Biochemist: The target is the flagellar basal body rod protein FlgC from Armatimonas sp.: MSITSLRISGSGLTAERARLDAISRNIANVETTRRADGQPGPYLRQSVPFEAITSENGQLGGVKVLETIEFSEKDKPLKEVFMPGHVHADRKTGILKLPNVDIIEEMVDMIAATRAYEANIGAANATKSMIAHAIELGRL

The starting binder is a minibinder: MIPHEEAAKELKELVIRFFKAGLGDKAAFEKFESDVKDLYERSGNRAYLIALDVMRSVYKQRVAQ

Predicted starting complex, target first:
Amino acid sequence: MSITSLRISGSGLTAERARLDAISRNIANVETTRRADGQPGPYLRQSVPFEAITSENGQLGGVKVLETIEFSEKDKPLKEVFMPGHVHADRKTGILKLPNVDIIEEMVDMIAATRAYEANIGAANATKSMIAHAIELGRL
Amino acid sequence: MIPHEEAAKELKELVIRFFKAGLGDKAAFEKFESDVKDLYERSGNRAYLIALDVMRSVYKQRVAQ
């Protein structure tokens, strides 16, 4: 057991927290037809990719959280509903474009991320216990 | 203590009910919060408290809109 194991567990907690934040934004904006940031069109589903960090001996050194991405309409089709009275519906067709967010898919991702987060906390606690034990032995 | 599969199914149902009642509705959120806390106590799994934090963030974001 080593400080490296604790660092790997800590980077995993950061990655899963970033995923949980993106999930909360997706769910909160599931029906957002106009973005508050002034960008045109509806909210687009966000994802937070992460990349493994390779240590000096080729072993995994943790994870790096990459920049948040948006799924364009070409990546994931927008939801379309007929709602001609809506201010943002297309004037010719009456079609309203809604975010490419599926609440059930987000819930599945949320459950997976919460389980991964809990597992990383467990690993961090085990590493902490091993370090404390090593300190006790060194005192002898 | 209820099995993980059963608890996960209950959480999904609780989230769906909250969504149908209105993600920005205060009374709906308060009931959801109470129900998830009960689910945590019956399951012993802290993952459900984390899920509650996610849905609290959803609620706060909807209220801010």
């Amino acid at each position: 057991m080593s400080i490296t194991s604790l660092r790997i567990s800590g980077s995993g907690l950061t990655a899963e927290r970033a995923r949980l934040d993106a999930i909360s934004r997706n769910i909160a904006n599931v029906e957002t037809t106009r973005r508050a940031d002034g960008q045109p069109g509806p909210y687009l589903r966000q994802s937070v990719p992460f990349e493994a960090i390779t240590s000096e001996n080729g072993q995994l050194g943790g994870v790096k959280v990459l920049e948040t991405i948006e799924f364009s309409e070409k990546d994931k089709p927008l939801k379309e509903v007929f709602m001609p009275g809506h201010v943002h519906a297309d004037r010719k067709t009456g079609i309203l474009k809604l975010p490419n967010v599926d609440i059930i898919e987000e819930m599945v991702d949320m459950i997976a991320a919460t389980r991964a987060y809990e597992a990383n906390i467990g690993a961090a606690n085990a590493t902490k216990s091993m370090i404390a034990h090593a300190i006790e032995l060194g005192r002898l | 203590m209820i099995p993980h599969e059963e608890a996960a199914k209950e959480l999904k149902e609780l989230v769906i009910r909250f969504f149908k009642a209105g993600l920005g509705d205060k009374a709906a959120f308060e009931k959801f919060e109470s129900d998830v806390k009960d689910l945590y106590e019956r399951s012993g799994n802290r993952a459900y408290l984390i899920a509650l934090d996610v849905m609290r963030s959803v609620y706060k974001q909807r209220v801010a809109q």

Structural biologist: Nothing here is measured; all structures and binding effects are computational predictions.

Biochemist: The first round makes S57D in the binder's third helix. The starting design has no reliable placement on the target, so S57 has no known partners. Tell me if this compromises predicted binding.

Structural biologist: No, it stays about the same. The placement remains uncertain, and we keep the starting design as the baseline.

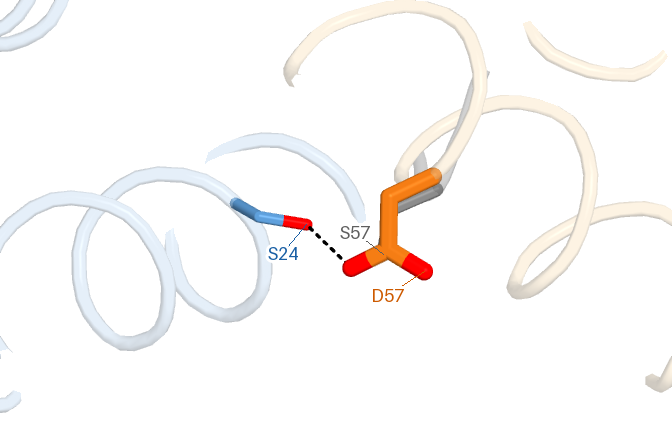
S57D near the target's S24, with the old side chain gray, the new one orange and target residues blue. These views use one predicted model apiece and draw its polar contacts as dashes; only those that persist from model to model count as bonds in the text.

Biochemist: A51L enlarges a side chain on that helix, its contacts also unknown. Is the predicted effect on affinity positive, negative or null?

Structural biologist: Negative. Neither version docks convincingly, so I can't say why.

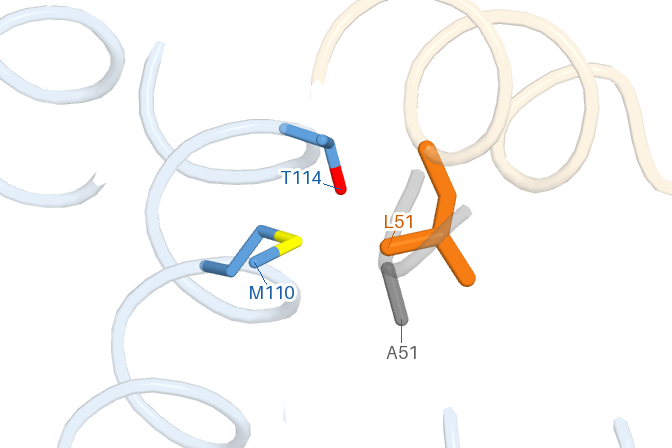
A51L with the target's M110 and T114.

Biochemist: I16V trims one carbon from the binder's first helix, again with no partners established. Good or bad for predicted binding?

Structural biologist: Neither. The replacement is conservative, and the binder still has no settled position.

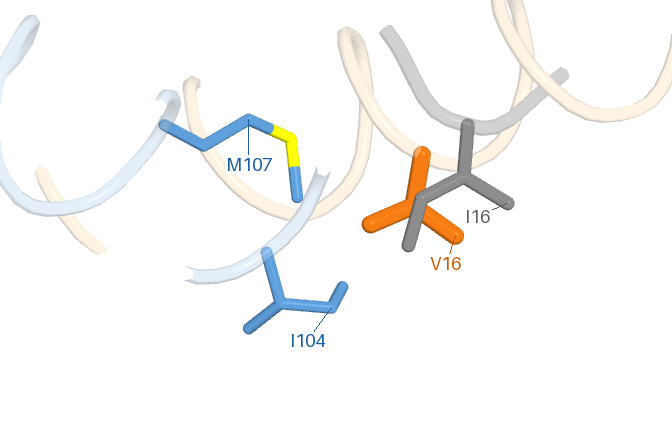
I16V with the target's I104 and M107.

Biochemist: F19V removes an aromatic ring from the first helix, contacts unknown. True or false: predicted binding falls below the baseline.

Structural biologist: True. Valine offers less nonpolar surface and suits helices poorly, but without a trustworthy complex, either explanation is a guess.

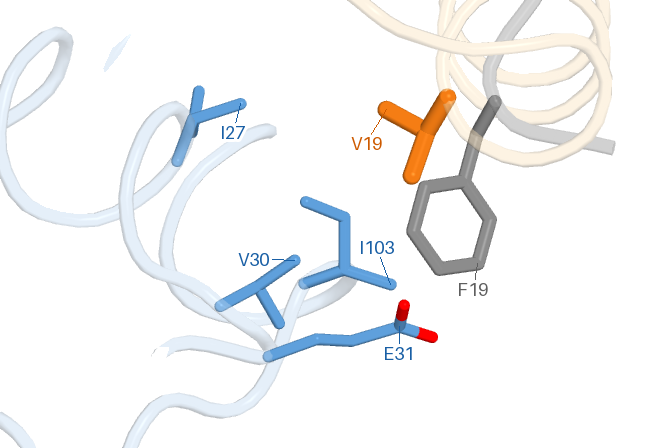
F19V with the target's I27, V30, E31 and I103.

Biochemist: M55A shortens a third-helix residue whose partners we can't assign. Is this variant predicted to bind less well?

Structural biologist: Yes, less well. The docking is still unresolved, though losing a long hydrophobic side chain could matter. The baseline is unchanged.

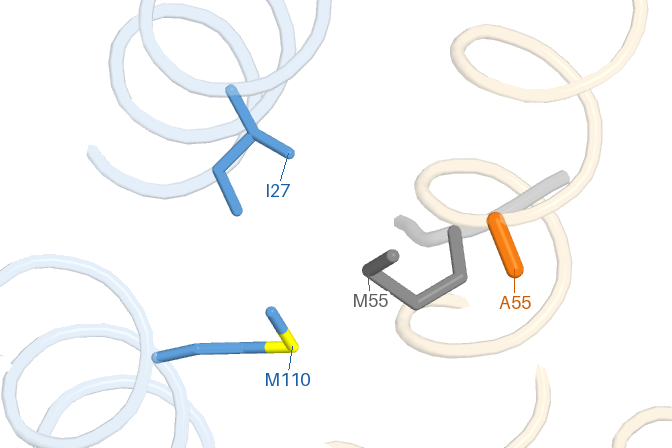
M55A with the target's I27 and M110.

Biochemist: H4D puts a negative charge near the start of the first helix, where histidine has no defined contacts. Does it compromise predicted binding?

Structural biologist: It doesn't; it strengthens it greatly. The binder now takes a definite position, with D4 forming a salt bridge to the target's R115. That pairing may help orient it, and aspartate also suits a helix's positively polarized amino end. H4D enters the baseline.

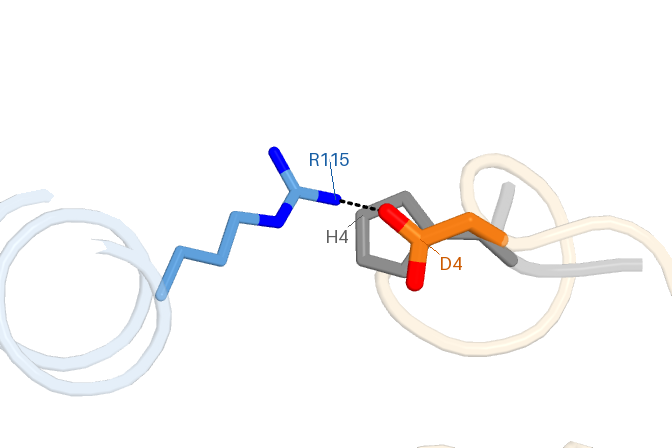
H4D with the target's R115.

Biochemist: The binder's V58, on the third helix, rests against the target's S24, I27 and A28. Is the predicted effect of V58T positive, negative or null?

Structural biologist: Strongly negative, and the placement becomes unreliable again. Threonine has nearly valine's shape but swaps a methyl for a hydroxyl, so this patch probably needs a nonpolar partner.

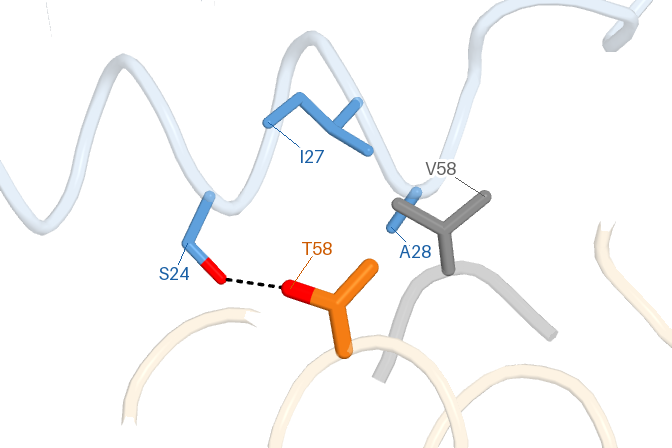
V58T with the target's S24, I27 and A28.

Biochemist: D4F replaces the aspartate paired with the target's R115. Good or bad for predicted binding?

Structural biologist: Very bad. The ring lies against the target's I111 and R115, but the salt bridge goes. The binder's L11, I16 and I50 also lose the target's I111, M107 and E118, respectively. Charge seems to serve this position better than bulk.

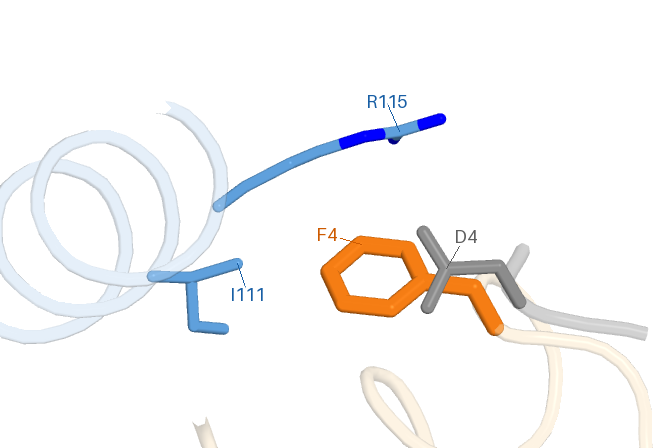
D4F with the target's I111 and R115.

Biochemist: A47S adds a hydroxyl where the binder's third helix meets the target's T114 and R115. True or false: predicted binding weakens.

Structural biologist: False; it improves. Serine touches the same two residues. A hydroxyl may suit those polar neighbors, but the contacts don't explain the gain. A47S joins H4D in the baseline.

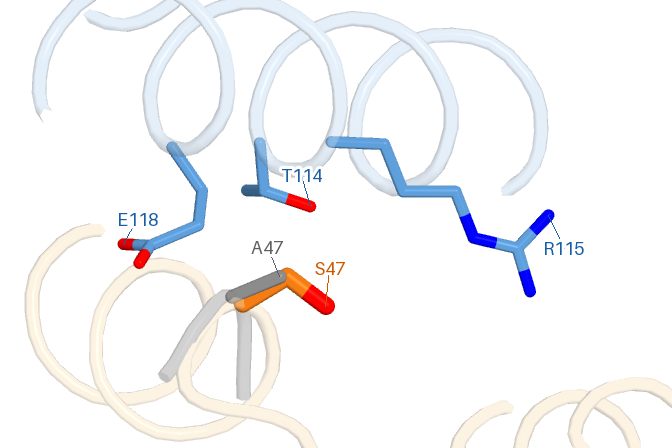
A47S with the target's T114, R115 and E118.

Biochemist: The binder's F19 leans on V30, in a target loop. Is F19Q predicted to bind less well than the baseline?

Structural biologist: No, about as well. Glutamine meets the target's I103 instead, and the binder's D53 gains a salt bridge to the target's R17. The ring appears dispensable, perhaps because other contacts compensate. With no clear gain, F19 stays.

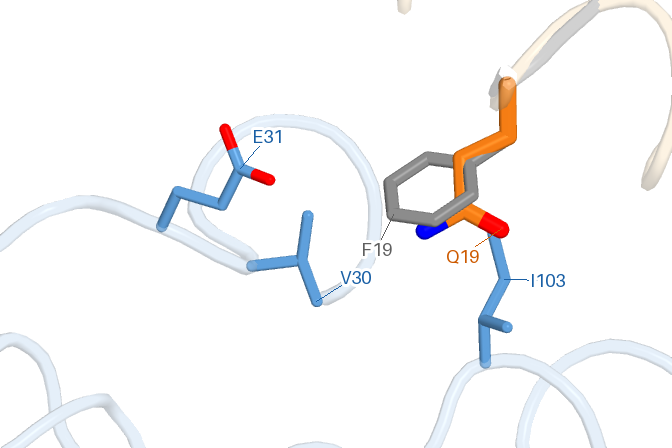
F19Q with the target's V30, E31 and I103.

Biochemist: Late in the binder's third helix, Q61 hydrogen-bonds to the target's S24 and lies along R25 and A28. Tell me if Q61S compromises predicted binding.

Structural biologist: Yes, it does. Serine only grazes the target's A28. It is polar, but apparently too short to keep the hydrogen bond or cover that surface.

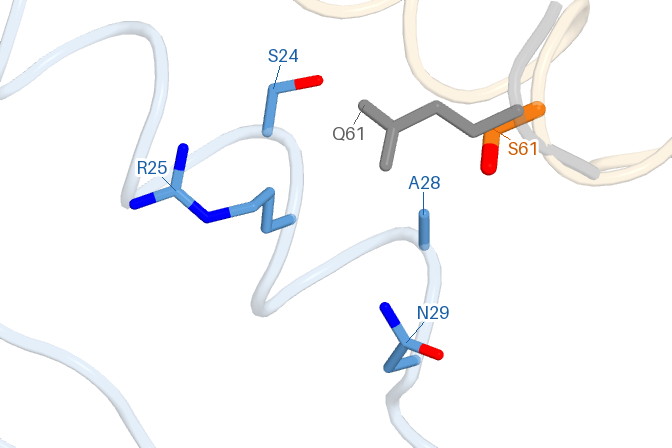
Q61S with the target's S24, R25, A28 and N29.

Biochemist: L11, on the binder's first helix, sits against the target's I111. Is the predicted effect of L11N positive, negative or null?

Structural biologist: Sharply negative, with no dependable docking left. Asparagine is roughly leucine's size, but its amide probably pays to shed water against an isoleucine that offers no hydrogen bond in return.

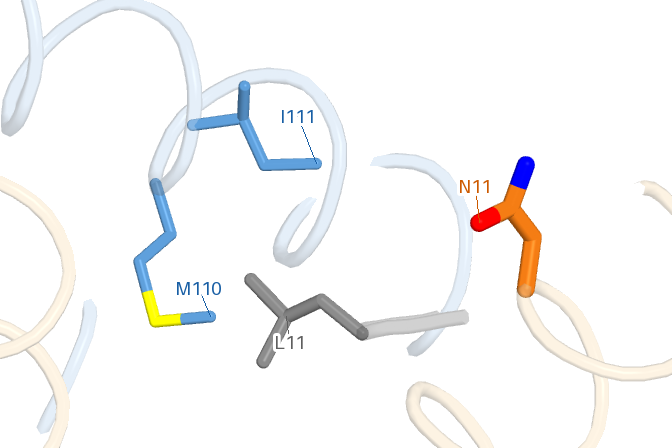
L11N, laid onto the earlier design's pose, with the target's M110 and I111.

Biochemist: S47N puts an amide where the binder's serine touches the target's T114 and R115. Good or bad for predicted binding?

Structural biologist: Very bad. Asparagine keeps the target's T114 and trades R115 for E118. The bridge from the binder's D53 to the target's R17 appears too, without rescuing it. These contacts don't explain so large a loss.

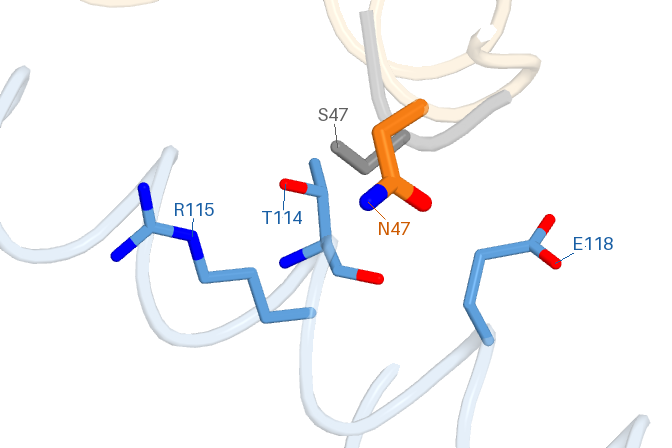
S47N with the target's T114, R115 and E118.

Biochemist: K12, on the binder's first helix, also contacts the target's I111. True or false: K12L lowers predicted binding.

Structural biologist: True. Leucine still touches that isoleucine, but other contacts shift. The binder's V15 gains the target's M110, and F19 moves from the target's V30 to M107. Meanwhile the binder's I16 and A51 lose the target's M107 and M110, respectively. I suspect this rearrangement costs more than the added hydrophobicity gives.

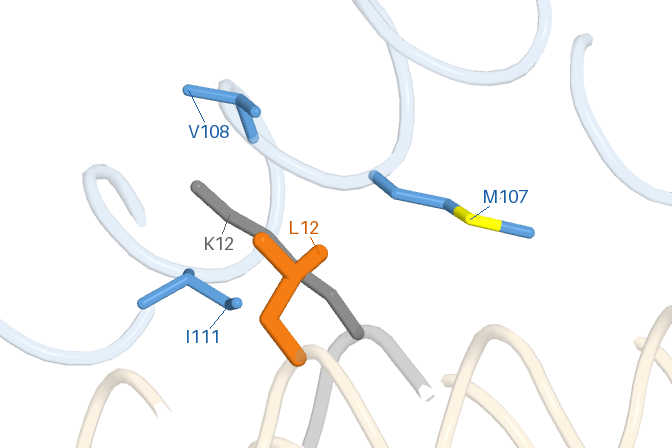
K12L with the target's M107, V108 and I111.

Biochemist: S47H sets a ring where the binder's serine meets the target's T114 and R115. Is it predicted to bind less well?

Structural biologist: No, about as well. Histidine keeps both contacts and hydrogen-bonds to the target's E118 through side chain and backbone, while the binder's R46 stops resting against E118. Gain and loss may cancel. Size alone therefore seems unlikely to explain the asparagine result. S47 stays.

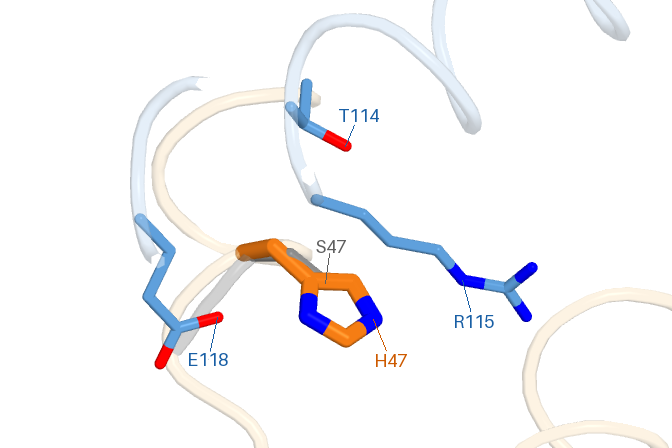
S47H with the target's T114, R115 and E118.

Biochemist: Q61R replaces the binder glutamine that hydrogen-bonds to the target's S24 and touches R25 and A28. Does it compromise predicted binding?

Structural biologist: No, binding looks intact. Arginine preserves all those contacts, although its positive charge comes close to the target's R25. Considering the serine variant too, reach and hydrogen bonding seem to be what count. We keep Q61.

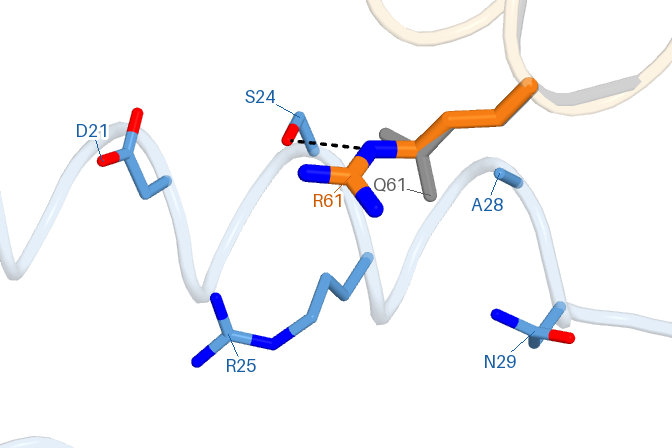
Q61R with the target's D21, S24, R25, A28 and N29.

Biochemist: In the baseline, the binder's A51 touches the target's M110. Is the predicted effect of A51I positive, negative or null?

Structural biologist: Essentially null. Isoleucine adds the target's T114, but the binder's R46 no longer rests against the target's E118, nor S47 against R115. Extra bulk may simply trade contacts. It brings no benefit with leucine either, which does worse, albeit in the starting design. A51 stays.

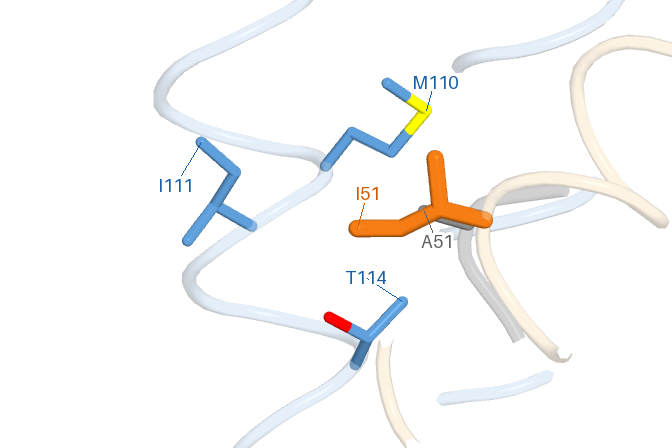
A51I with the target's M110, I111 and T114.

Biochemist: A8, on the binder's first helix, just brushes the target's I111 and R115. Good or bad for predicted binding: A8K?

Structural biologist: Neither. Lysine makes fuller contact with both, and the binder's Y48 gains a hydrogen bond to the target's R115. Having two positive charges close together may offset that, so A8 remains.

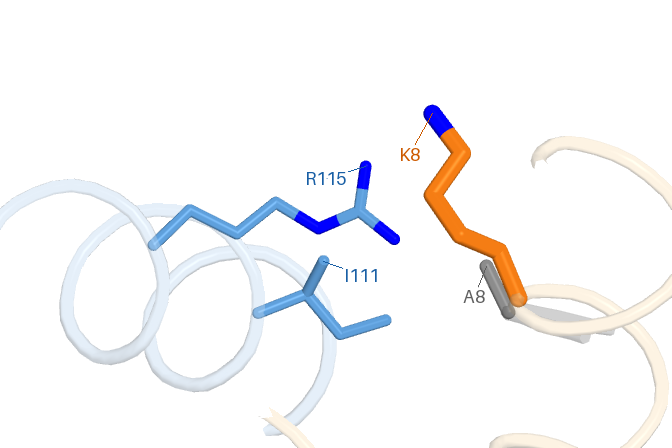
A8K with the target's I111 and R115.

Biochemist: F19R puts a charge where the binder's ring meets the target's V30. True or false: predicted binding falls below the baseline.

Structural biologist: True, and by a lot. Arginine forms a salt bridge with the target's E31 and touches I103. Since neutral glutamine also meets I103 and is tolerated, the charge may be costly beside these nonpolar residues, though the contacts don't settle it.

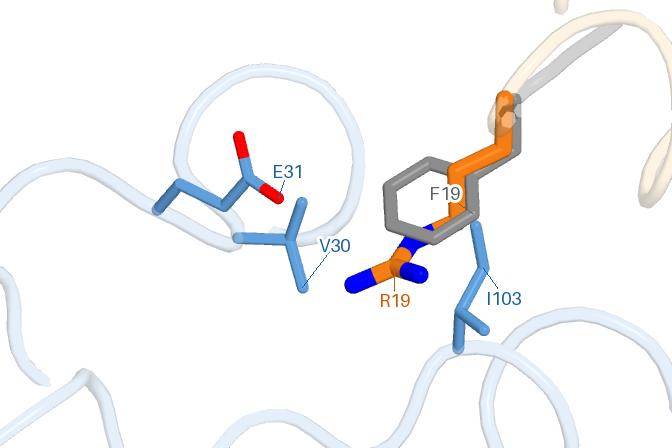
F19R with the target's V30, E31 and I103.

Biochemist: Which design is best overall?

Structural biologist: The one carrying H4D and A47S, predicted to bind far better than the start, with a confidently modelled interface: MIPDEEAAKELKELVIRFFKAGLGDKAAFEKFESDVKDLYERSGNRSYLIALDVMRSVYKQRVAQ

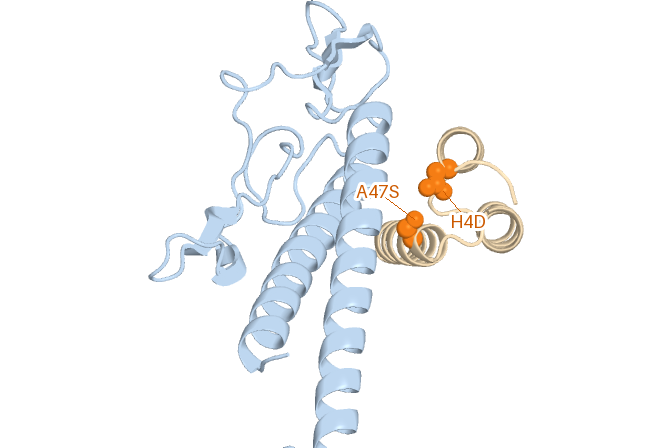
The final complex, with the target pale blue, the binder pale orange and side chains that differ from the start as orange spheres.

Biochemist: What does this target want from a binder?

Structural biologist: The predictions favor two helices covering a largely nonpolar surface. On the binder's first helix, L11 and K12 meet the target's I111, V15 and I16 meet M107, and F19 meets V30. On its third, I50 lies against the target's T114, Y117 and E118, while A51, V54, M55 and V58 together cover the target's L20, S24, I27, A28 and M110. Binder positions 11 and 58 especially favor hydrophobic side chains, and 55 probably needs more than alanine.

Polar contacts flank that core. The binder's R46 pairs with the target's E118, and its R62 and Q65 hydrogen-bond to the target's A28 backbone and N29, though none of the three is tested by replacement. Binder position 61 favors a long hydrogen-bonding side chain reaching the target's S24, and 47 favors serine or histidine. Aspartate at 4 gives the largest predicted gain, although its bridge to the target's R115 is not among the final model's contacts, so the mechanism is uncertain.

In the binder, the predictions argue against polar replacements at 11 and 58, phenylalanine at 4, leucine at 12 and perhaps 51, valine or arginine at 19, asparagine at 47 and serine at 61. An added contact, even a salt bridge, is no guarantee of better predicted binding.